A patch of helices that mixes aliphatic and aromatic side chains with lysines, glutamates and glutamines poses a double problem: a binder must cover the greasy surface without stranding the polar groups beside it. The site studied here belongs to Mitotic-spindle organizing protein 1 from Plasmodiidae, and the binder was a nanobody (VHH).

Target sequence: MAEKEAKKEAIEIIYEISNILNVNLDKETIVILIQLCEYGVSPKVLSHIIIQLKKEKQKFLQNLSNNMGNLKQGNT

Starting nanobody: QLQLVESGGGLVQAGGSLRLSCTASGSTVIMGWFRQGPGKEREFVAYIFSSTGDTYYADSVKGRFTISRDNAKNTLYLQMNSLKSEDTAVYYCAAIYYPGGYTLVWGKGTRVTVSS

The predicted pose of the binder on its target:
Amino acid sequence: MAEKEAKKEAIEIIYEISNILNVNLDKETIVILIQLCEYGVSPKVLSHIIIQLKKEKQKFLQNLSNNMGNLKQGNT
Amino acid sequence: QLQLVESGGGLVQAGGSLRLSCTASGSTVIMGWFRQGPGKEREFVAYIFSSTGDTYYADSVKGRFTISRDNAKNTLYLQMNSLKSEDTAVYYCAAIYYPGGYTLVWGKGTRVTVSS
Repeated sequence: MAEKEAKKEAIEIIYEISNILNVNLDKETIVILIQLCEYGVSPKVLSHIIIQLKKEKQKFLQNLSNNMGNLKQGNT
Repeated sequence: QLQLVESGGGLVQAGGSLRLSCTASGSTVIMGWFRQGPGKEREFVAYIFSSTGDTYYADSVKGRFTISRDNAKNTLYLQMNSLKSEDTAVYYCAAIYYPGGYTLVWGKGTRVTVSS
């Protein structure tokens, strides 16, 4: 019961931050952010975390594209 | 799976200093410290972003604690100065990394006891 209410409050905070920052958050990110919020990470720090996670996802996708290119090159 | 191993906990007098370490088995996006005092909930202490080196602190430790990272060793540090009895807790290392999806992992914790 109390755990469910704490998660609901965390979800509301995270959605409010995502709206202010105009960012889309996937389920994986939201789950992590809920845990951090429950442990007392402030909305200010959560906002910084969200921005950096987005940058790191973009870097991963760029690296994945590079690795796919390398695999597709073939040495024929 | 990423593994985190903390060390450096111990008994220290109030006003003293202690340095915690946490070694990650691989690359991380964000690393941080949380703590759980006796009879209390786990709470945020500090974060550092692996790529930028940007740092963030809980108000209760700001100015007294310094988080840092040795990128070559994948090792996170927490320098704790001007320790108070309120800092007594089990300190947990946490990391976020992206192996194709975001993952949060926790260490086993290292105990810090501040005697007055």

Every structure was predicted, and every effect rests on a computed interface score rather than a measurement. Residues are numbered sequentially along each chain, not by an antibody scheme. Each mutant was made from, and compared with, the best design so far, called the reference. All edits were to the binder.

## Mutant 1: Ile96Phe/Tyr98Gln

Ile96 lay against target Ile32, and Tyr98 against target Lys57 and Phe60. Predicted affinity fell when both were replaced. No reliable pose emerged, so crowding by the new phenylalanine and loss of the tyrosine ring both remained possible causes.

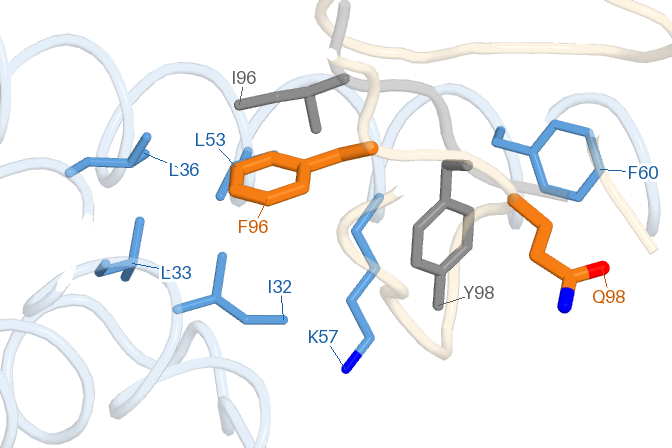
Ile96Phe/Tyr98Gln near target Ile32, Lys57 and Phe60, with old side chains gray, new ones orange and target residues blue. Only one of the repeated predictions is pictured each time, with dashes for its possible hydrogen bonds; only those that persist from model to model count as bonds in the text.

## Mutant 2: Tyr98Asp/Leu104Tyr

Tyr98, the partner of target Lys57 and Phe60, was changed along with Leu104, which touched target Ile32. The pair was computed to be unfavorable, and the binder could not be placed with confidence. Both mutants so far had removed the ring at 98, suggesting that it mattered, though neither isolated it.

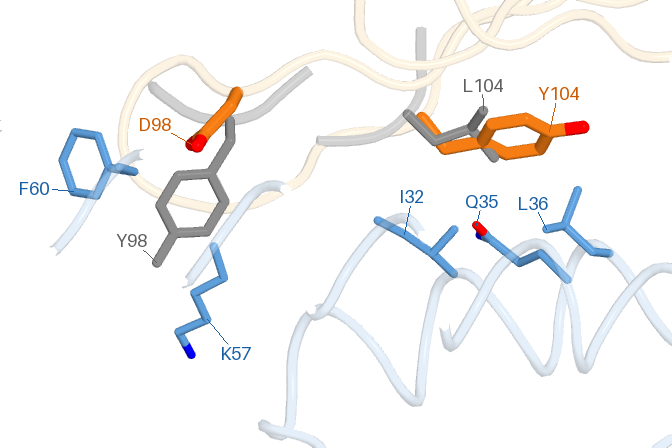
Tyr98Asp/Leu104Tyr with target Ile32, Gln35, Leu36, Lys57 and Phe60.

## Mutant 3: Ser51Gln/Tyr56Leu

Ser51 grazed target Gln52 and Glu56, while Tyr56 rested on target Val45 and His48 and hydrogen-bonded to the histidine. The mutant was inferior by the score. Its pose was too uncertain to show which edit was responsible.

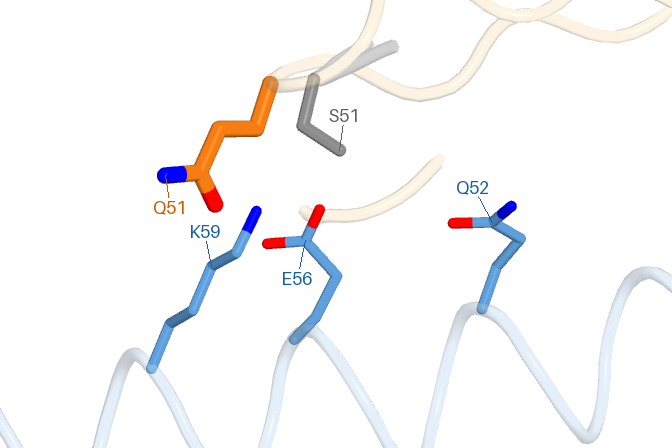
Ser51Gln beside target Gln52, Glu56 and Lys59.

## Mutant 4: Val29His

Val29 sat against target Glu56. With histidine there, predicted affinity hardly moved, and valine was kept. His29 made a backbone hydrogen bond to target Gln52, and binder Ile30, Tyr47 and Ile96 gained packing. The cost of partly burying a more polar side chain may have offset these gains.

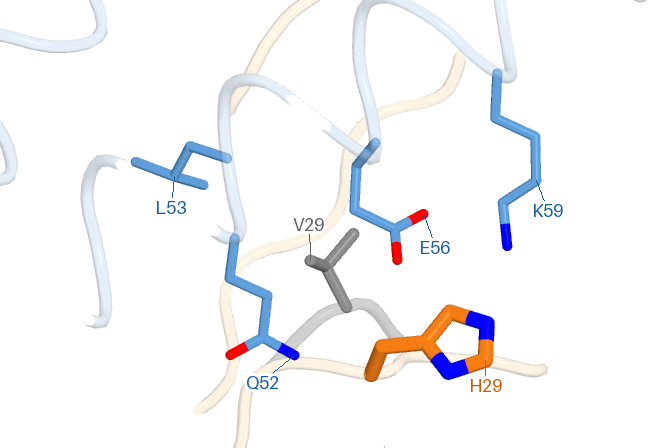
Val29His among target Gln52, Leu53, Glu56 and Lys59.

## Mutant 5: Ser51Lys/Tyr102Glu

Ser51 lay at the fringe of target Gln52 and Glu56. Tyr102 leaned on target Leu53 and Lys57 and hydrogen-bonded to their backbone. Introducing the two charges was computed to be unfavorable, and left no trustworthy pose. Glutamate was plausibly a poor cover for leucine, although the new lysine could also have contributed.

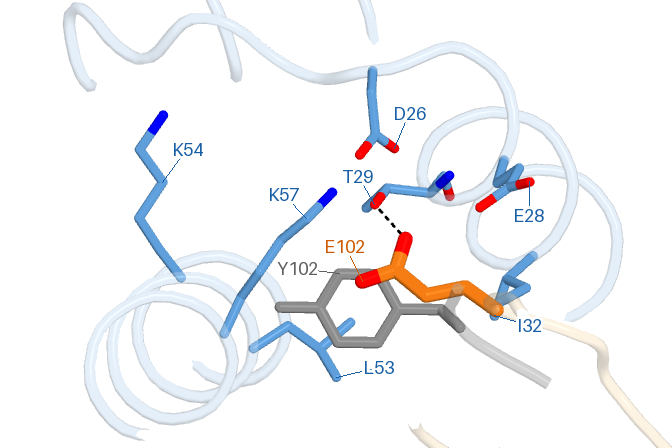
Tyr102Glu with target Thr29, Ile32, Leu53 and Lys57.

## Mutant 6: Tyr102Phe/Thr103Met

Tyr102, hydrogen-bonded to the backbone of target Leu53 and Lys57, had its hydroxyl removed, and Thr103, which skimmed target Ile32, became methionine. Predicted affinity rose, and this became the reference. Phe102 kept the packing without the hydrogen bonds, while Met103 still only skimmed Ile32. The ring apparently mattered more than the hydroxyl, but the gain could not be assigned to either edit.

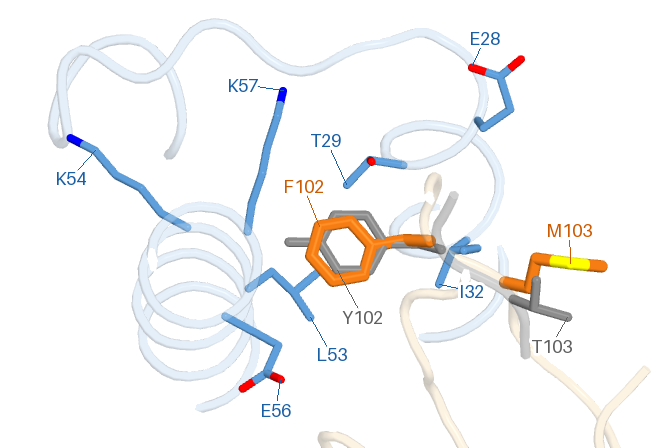
Tyr102Phe/Thr103Met near target Thr29, Ile32, Leu53 and Lys57.

## Mutant 7: Tyr47Trp/Leu104Tyr

Tyr47 contacted target Leu36 and Ile49, and Leu104 contacted target Ile32. Predicted affinity fell sharply when both were enlarged. No dependable complex was obtained; perhaps the two bulkier side chains could not fit against the helices together.

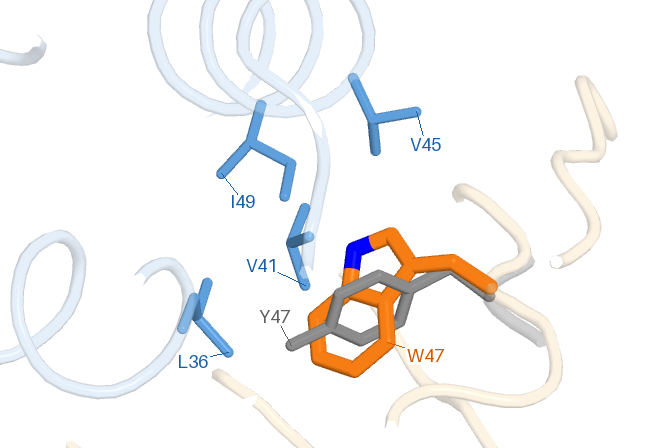
Tyr47Trp facing target Leu36, Val41, Val45 and Ile49.

## Mutant 8: Tyr56Pro/Leu104Ile

In the reference, Tyr56 covered target Val45 and His48, and Leu104 met target Ile32. The mutant was about level by the score and was not adopted. Pro56 held only Val45, Ile104 added target Leu36, and binder Trp106 gained a hydrogen bond to target Gln35. Losses and gains may have cancelled.

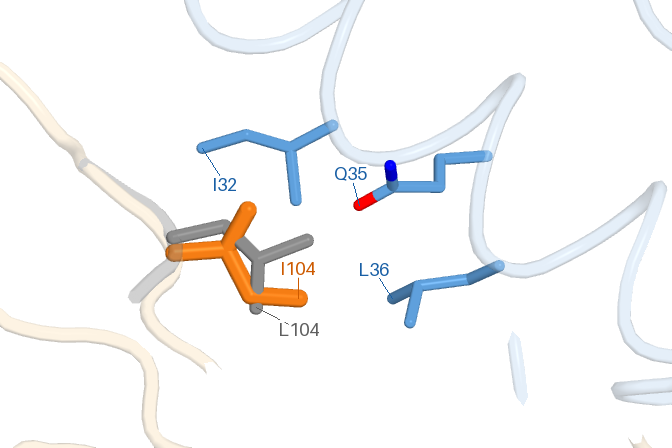
Leu104Ile beside target Ile32, Gln35 and Leu36.

## Mutant 9: Ser51Asn/Leu104Met

Ser51 hydrogen-bonded to target Gln52 in this reference, and Leu104 rested on target Ile32. The edits were computed to be roughly neutral, so the reference stood. Asn51 lost the bond, whereas Met104 reached target Leu36 as well as Ile32, possibly an even trade of polar for nonpolar contact.

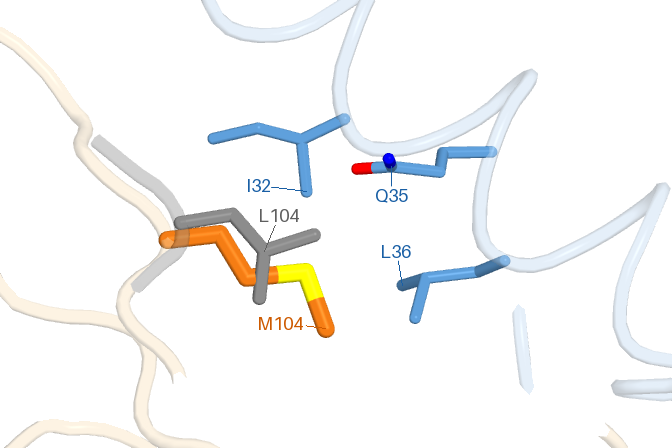
Leu104Met with target Ile32, Gln35 and Leu36.

## Mutant 10: Gly100Asp/Phe102Thr

Gly100 brushed target Phe60, and Phe102 lay across target Leu53 and Lys57. This pair proved inferior by the score. Asp100 found no lasting partner. Thr102 hydrogen-bonded to target Thr29 and touched Ile32 and Leu53 but left Lys57, and binder Glu41 came near the like charge of target Glu3. The small polar residue probably could not replace the ring, though Asp100 may have shared the blame.

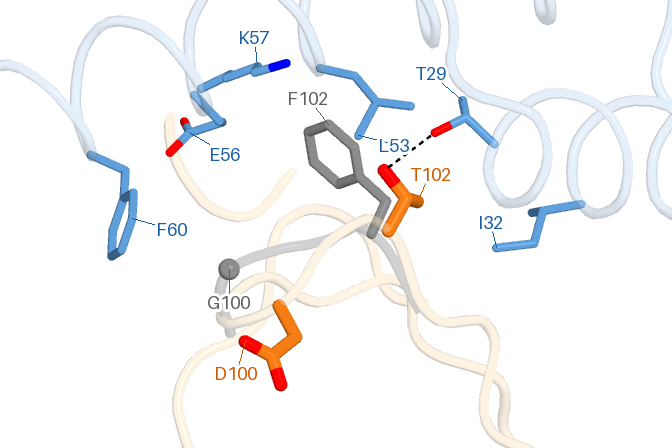
Gly100Asp/Phe102Thr among target Thr29, Leu53, Lys57 and Phe60.

## Mutant 11: Tyr56Ser/Phe102Trp

Tyr56, on target Val45 and His48, was shortened, while Phe102, on target Leu53 and Lys57, was enlarged. Predicted affinity stayed about the same, and neither edit was kept. Ser56 scarcely reached Val45, but Trp102 retained both partners and added target Glu56. Either the larger ring compensated, or Tyr56 had contributed little.

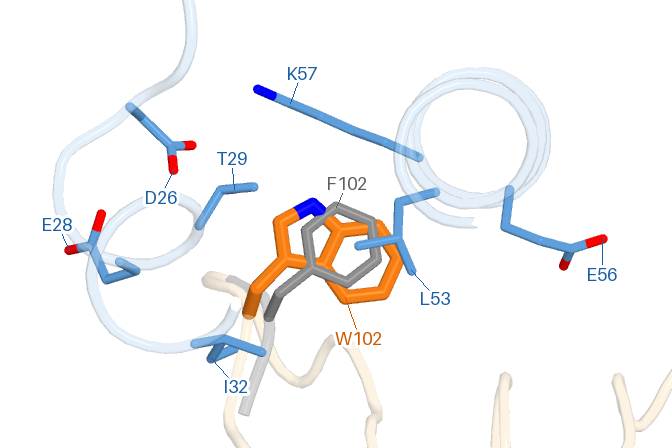
Phe102Trp near target Leu53, Glu56 and Lys57.

## Mutant 12: Phe49Ser/Ser50Arg

Phe49 pressed against target His48, Ile49 and Gln52, while Ser50 had no consistent contact. The mutant was superior by the score and became the reference. Ser49 hydrogen-bonded to Gln52, and Arg50 formed a salt bridge with target Glu56, despite lying near target Lys59. Binder Ile30 and Ile96 gained packing, and Tyr47 shifted from target Leu36 to Val45. Polar partners may have suited this polar stretch of helix, although the edits were not separated.

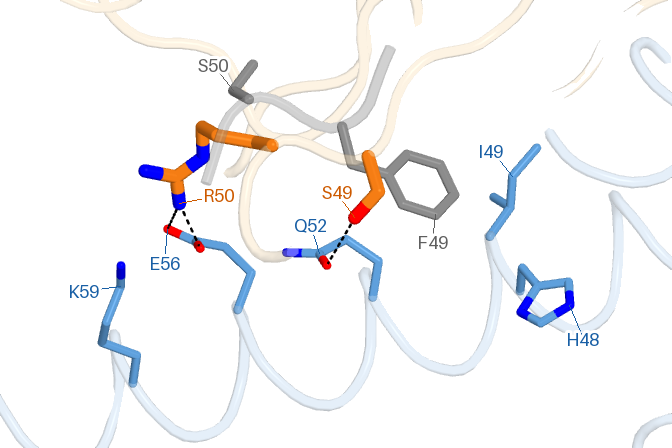
Phe49Ser/Ser50Arg with target His48, Ile49, Gln52, Glu56 and Lys59.

## Mutant 13: Met103Gly

Met103 made only glancing contact with target Ile32. Removing its side chain was computed to be unfavorable. Gly103 made the same marginal contact, so the contacts did not explain the result. Glycine may have loosened the loop carrying binder Phe102 and Leu104.

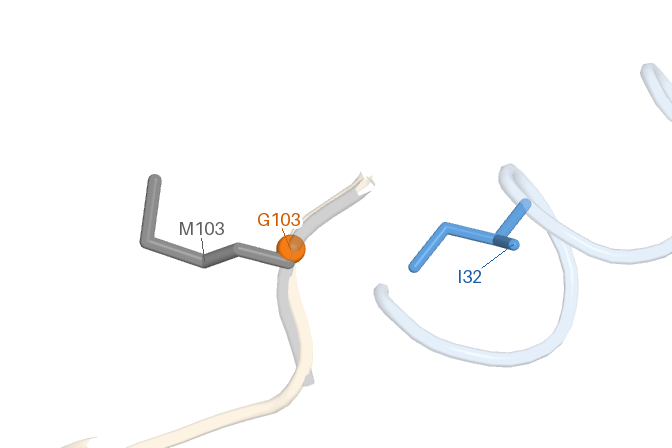
Met103Gly beside target Ile32.

## Mutant 14: Ser51Asn

Ser51 was hydrogen-bonded to target Gln52. Asparagine left predicted affinity essentially unchanged, and serine stayed. Asn51 bonded to the same glutamine, suggesting that either small polar residue could serve.

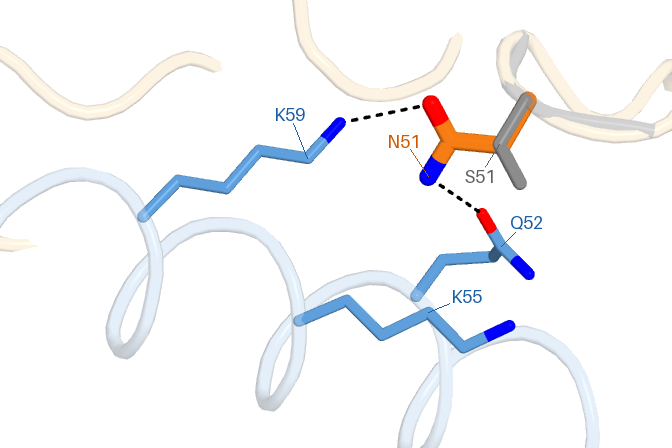
Ser51Asn near target Gln52, Lys55 and Lys59.

## Mutant 15: Ile30Val

Ile30 touched target Ile49 and Gln52. Trimming it by one carbon was computed to be favorable, and the edit was carried forward. Val30 kept only Ile49, while binder Tyr98 gained contact with target Glu56. The smaller branched residue may have let neighboring loops settle closer to the helix.

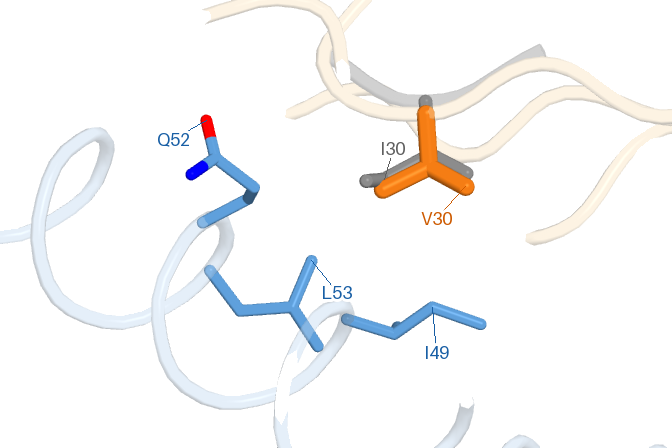
Ile30Val facing target Ile49, Gln52 and Leu53.

## Mutant 16: Phe102Ala/Leu104Tyr

Phe102 now spanned target Thr29, Leu53 and Lys57, and Leu104 remained on target Ile32. Predicted affinity fell. Tyr104 added packing against target Gln35 and Leu36 and a hydrogen bond to Gln35, but Ala102 made only faint contacts, and binder Ile96 lost target Leu53. The missing ring was a likely cause, though every mutant containing Tyr104 had also lost ground.

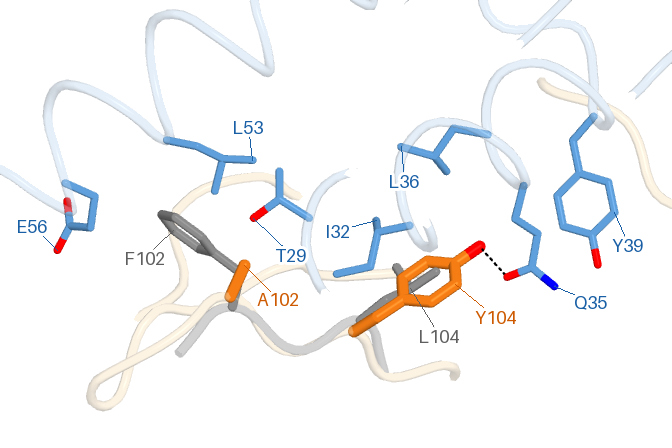
Phe102Ala/Leu104Tyr among target Thr29, Ile32, Gln35, Leu36 and Leu53.

## Mutant 17: Arg50His/Phe102Trp

Arg50 lay near target Lys59, without its earlier salt bridge, and Phe102 covered target Thr29, Leu53 and Lys57. By the score, the result was inferior. His50 just reached target Gln52, Trp102 no longer packed against Thr29, and binder Tyr98 lost target Glu56. Tryptophan had been tolerated in mutant 11, which cast some suspicion on His50, but the backgrounds differed.

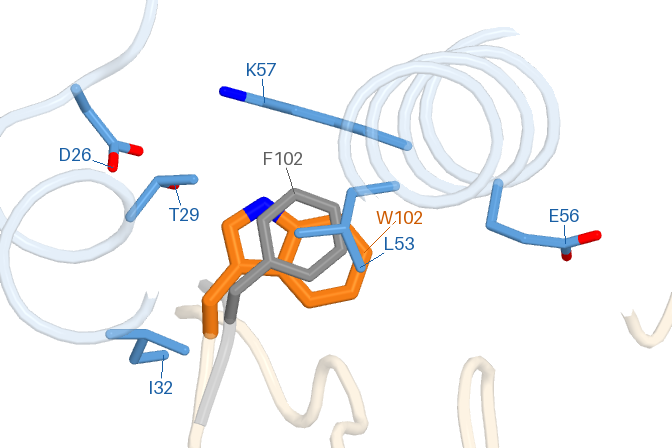
Phe102Trp with target Thr29, Leu53, Glu56 and Lys57.

## Mutant 18: Val30Met/Phe102Asp

Val30 sat on target Ile49, and Phe102 on target Thr29, Leu53 and Lys57. The combination was computed to be strongly unfavorable. Met30 kept little contact with Ile49. Asp102 hydrogen-bonded to Thr29 and formed a salt bridge with Lys57, but gave up Leu53. The new polar bonds apparently did not repay the nonpolar packing lost at both positions.

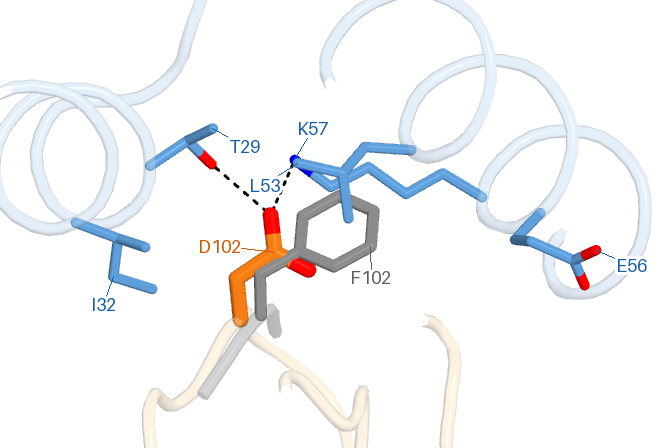
Phe102Asp near target Thr29, Leu53 and Lys57.

## Mutant 19: Met103Lys

Met103 lay at the edge of target Ile32. With lysine, predicted affinity held about steady, and methionine was retained. Lys103 touched Ile32 just as lightly. Together with the glycine result, this suggested that having a side chain here mattered more than its charge.

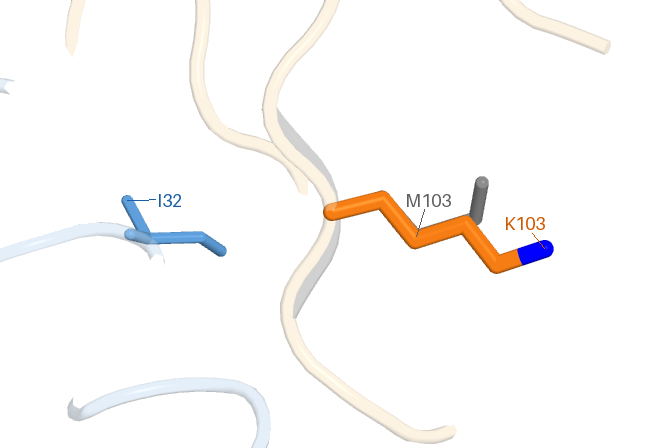
Met103Lys next to target Ile32.

## The final design

The best design was mutant 15, which carried Ile30Val/Phe49Ser/Ser50Arg/Tyr102Phe/Thr103Met. It was far superior to the start by the score, although its interface was predicted with only moderate confidence.

Final sequence: QLQLVESGGGLVQAGGSLRLSCTASGSTVVMGWFRQGPGKEREFVAYISRSTGDTYYADSVKGRFTISRDNAKNTLYLQMNSLKSEDTAVYYCAAIYYPGGFMLVWGKGTRVTVSS

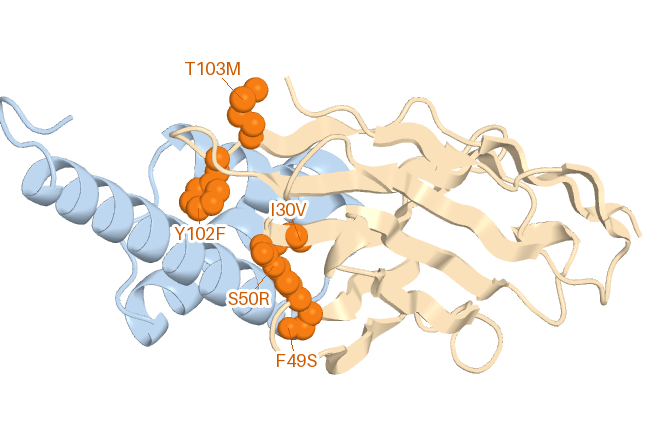
The whole final complex, with the target pale blue, the binder pale orange and side chains that differ from the start as orange spheres.

## What the target wants

The predictions favored a broad nonpolar face rich in aromatic rings. Binder Phe34, Arg42, Phe44 and Trp106 gathered around target Tyr39, with Phe44 making a backbone-to-backbone hydrogen bond, though these positions were never edited. Binder Tyr47 and a compact Val30 covered target Ile49, while Ile96 and Leu104 covered target Ile32. Rings at binder 98 and 102 flanked target Lys57, with Tyr98 also reaching Phe60 and Phe102 reaching Thr29 and Leu53.

Along the target's polar stretch at Gln52 and Glu56, the predictions preferred binder Ser49 and Arg50 as a pair, although their initial hydrogen bond and salt bridge did not persist in the final model. Binder position 51 accepted serine or asparagine, and 103 accepted methionine or lysine. In paired edits, 104 tolerated isoleucine or methionine, and 56 tolerated proline or serine.

The predictions disfavored glycine at binder 103 and every mutant that removed the ring at 98 or 102 or placed tyrosine at 104, with the largest losses for Tyr47Trp/Leu104Tyr and Val30Met/Phe102Asp. Apart from the glycine, these warnings came from paired edits. At position 102, mutants that kept aromatic packing were consistently favored over those that exchanged it for hydrogen bonds or a salt bridge.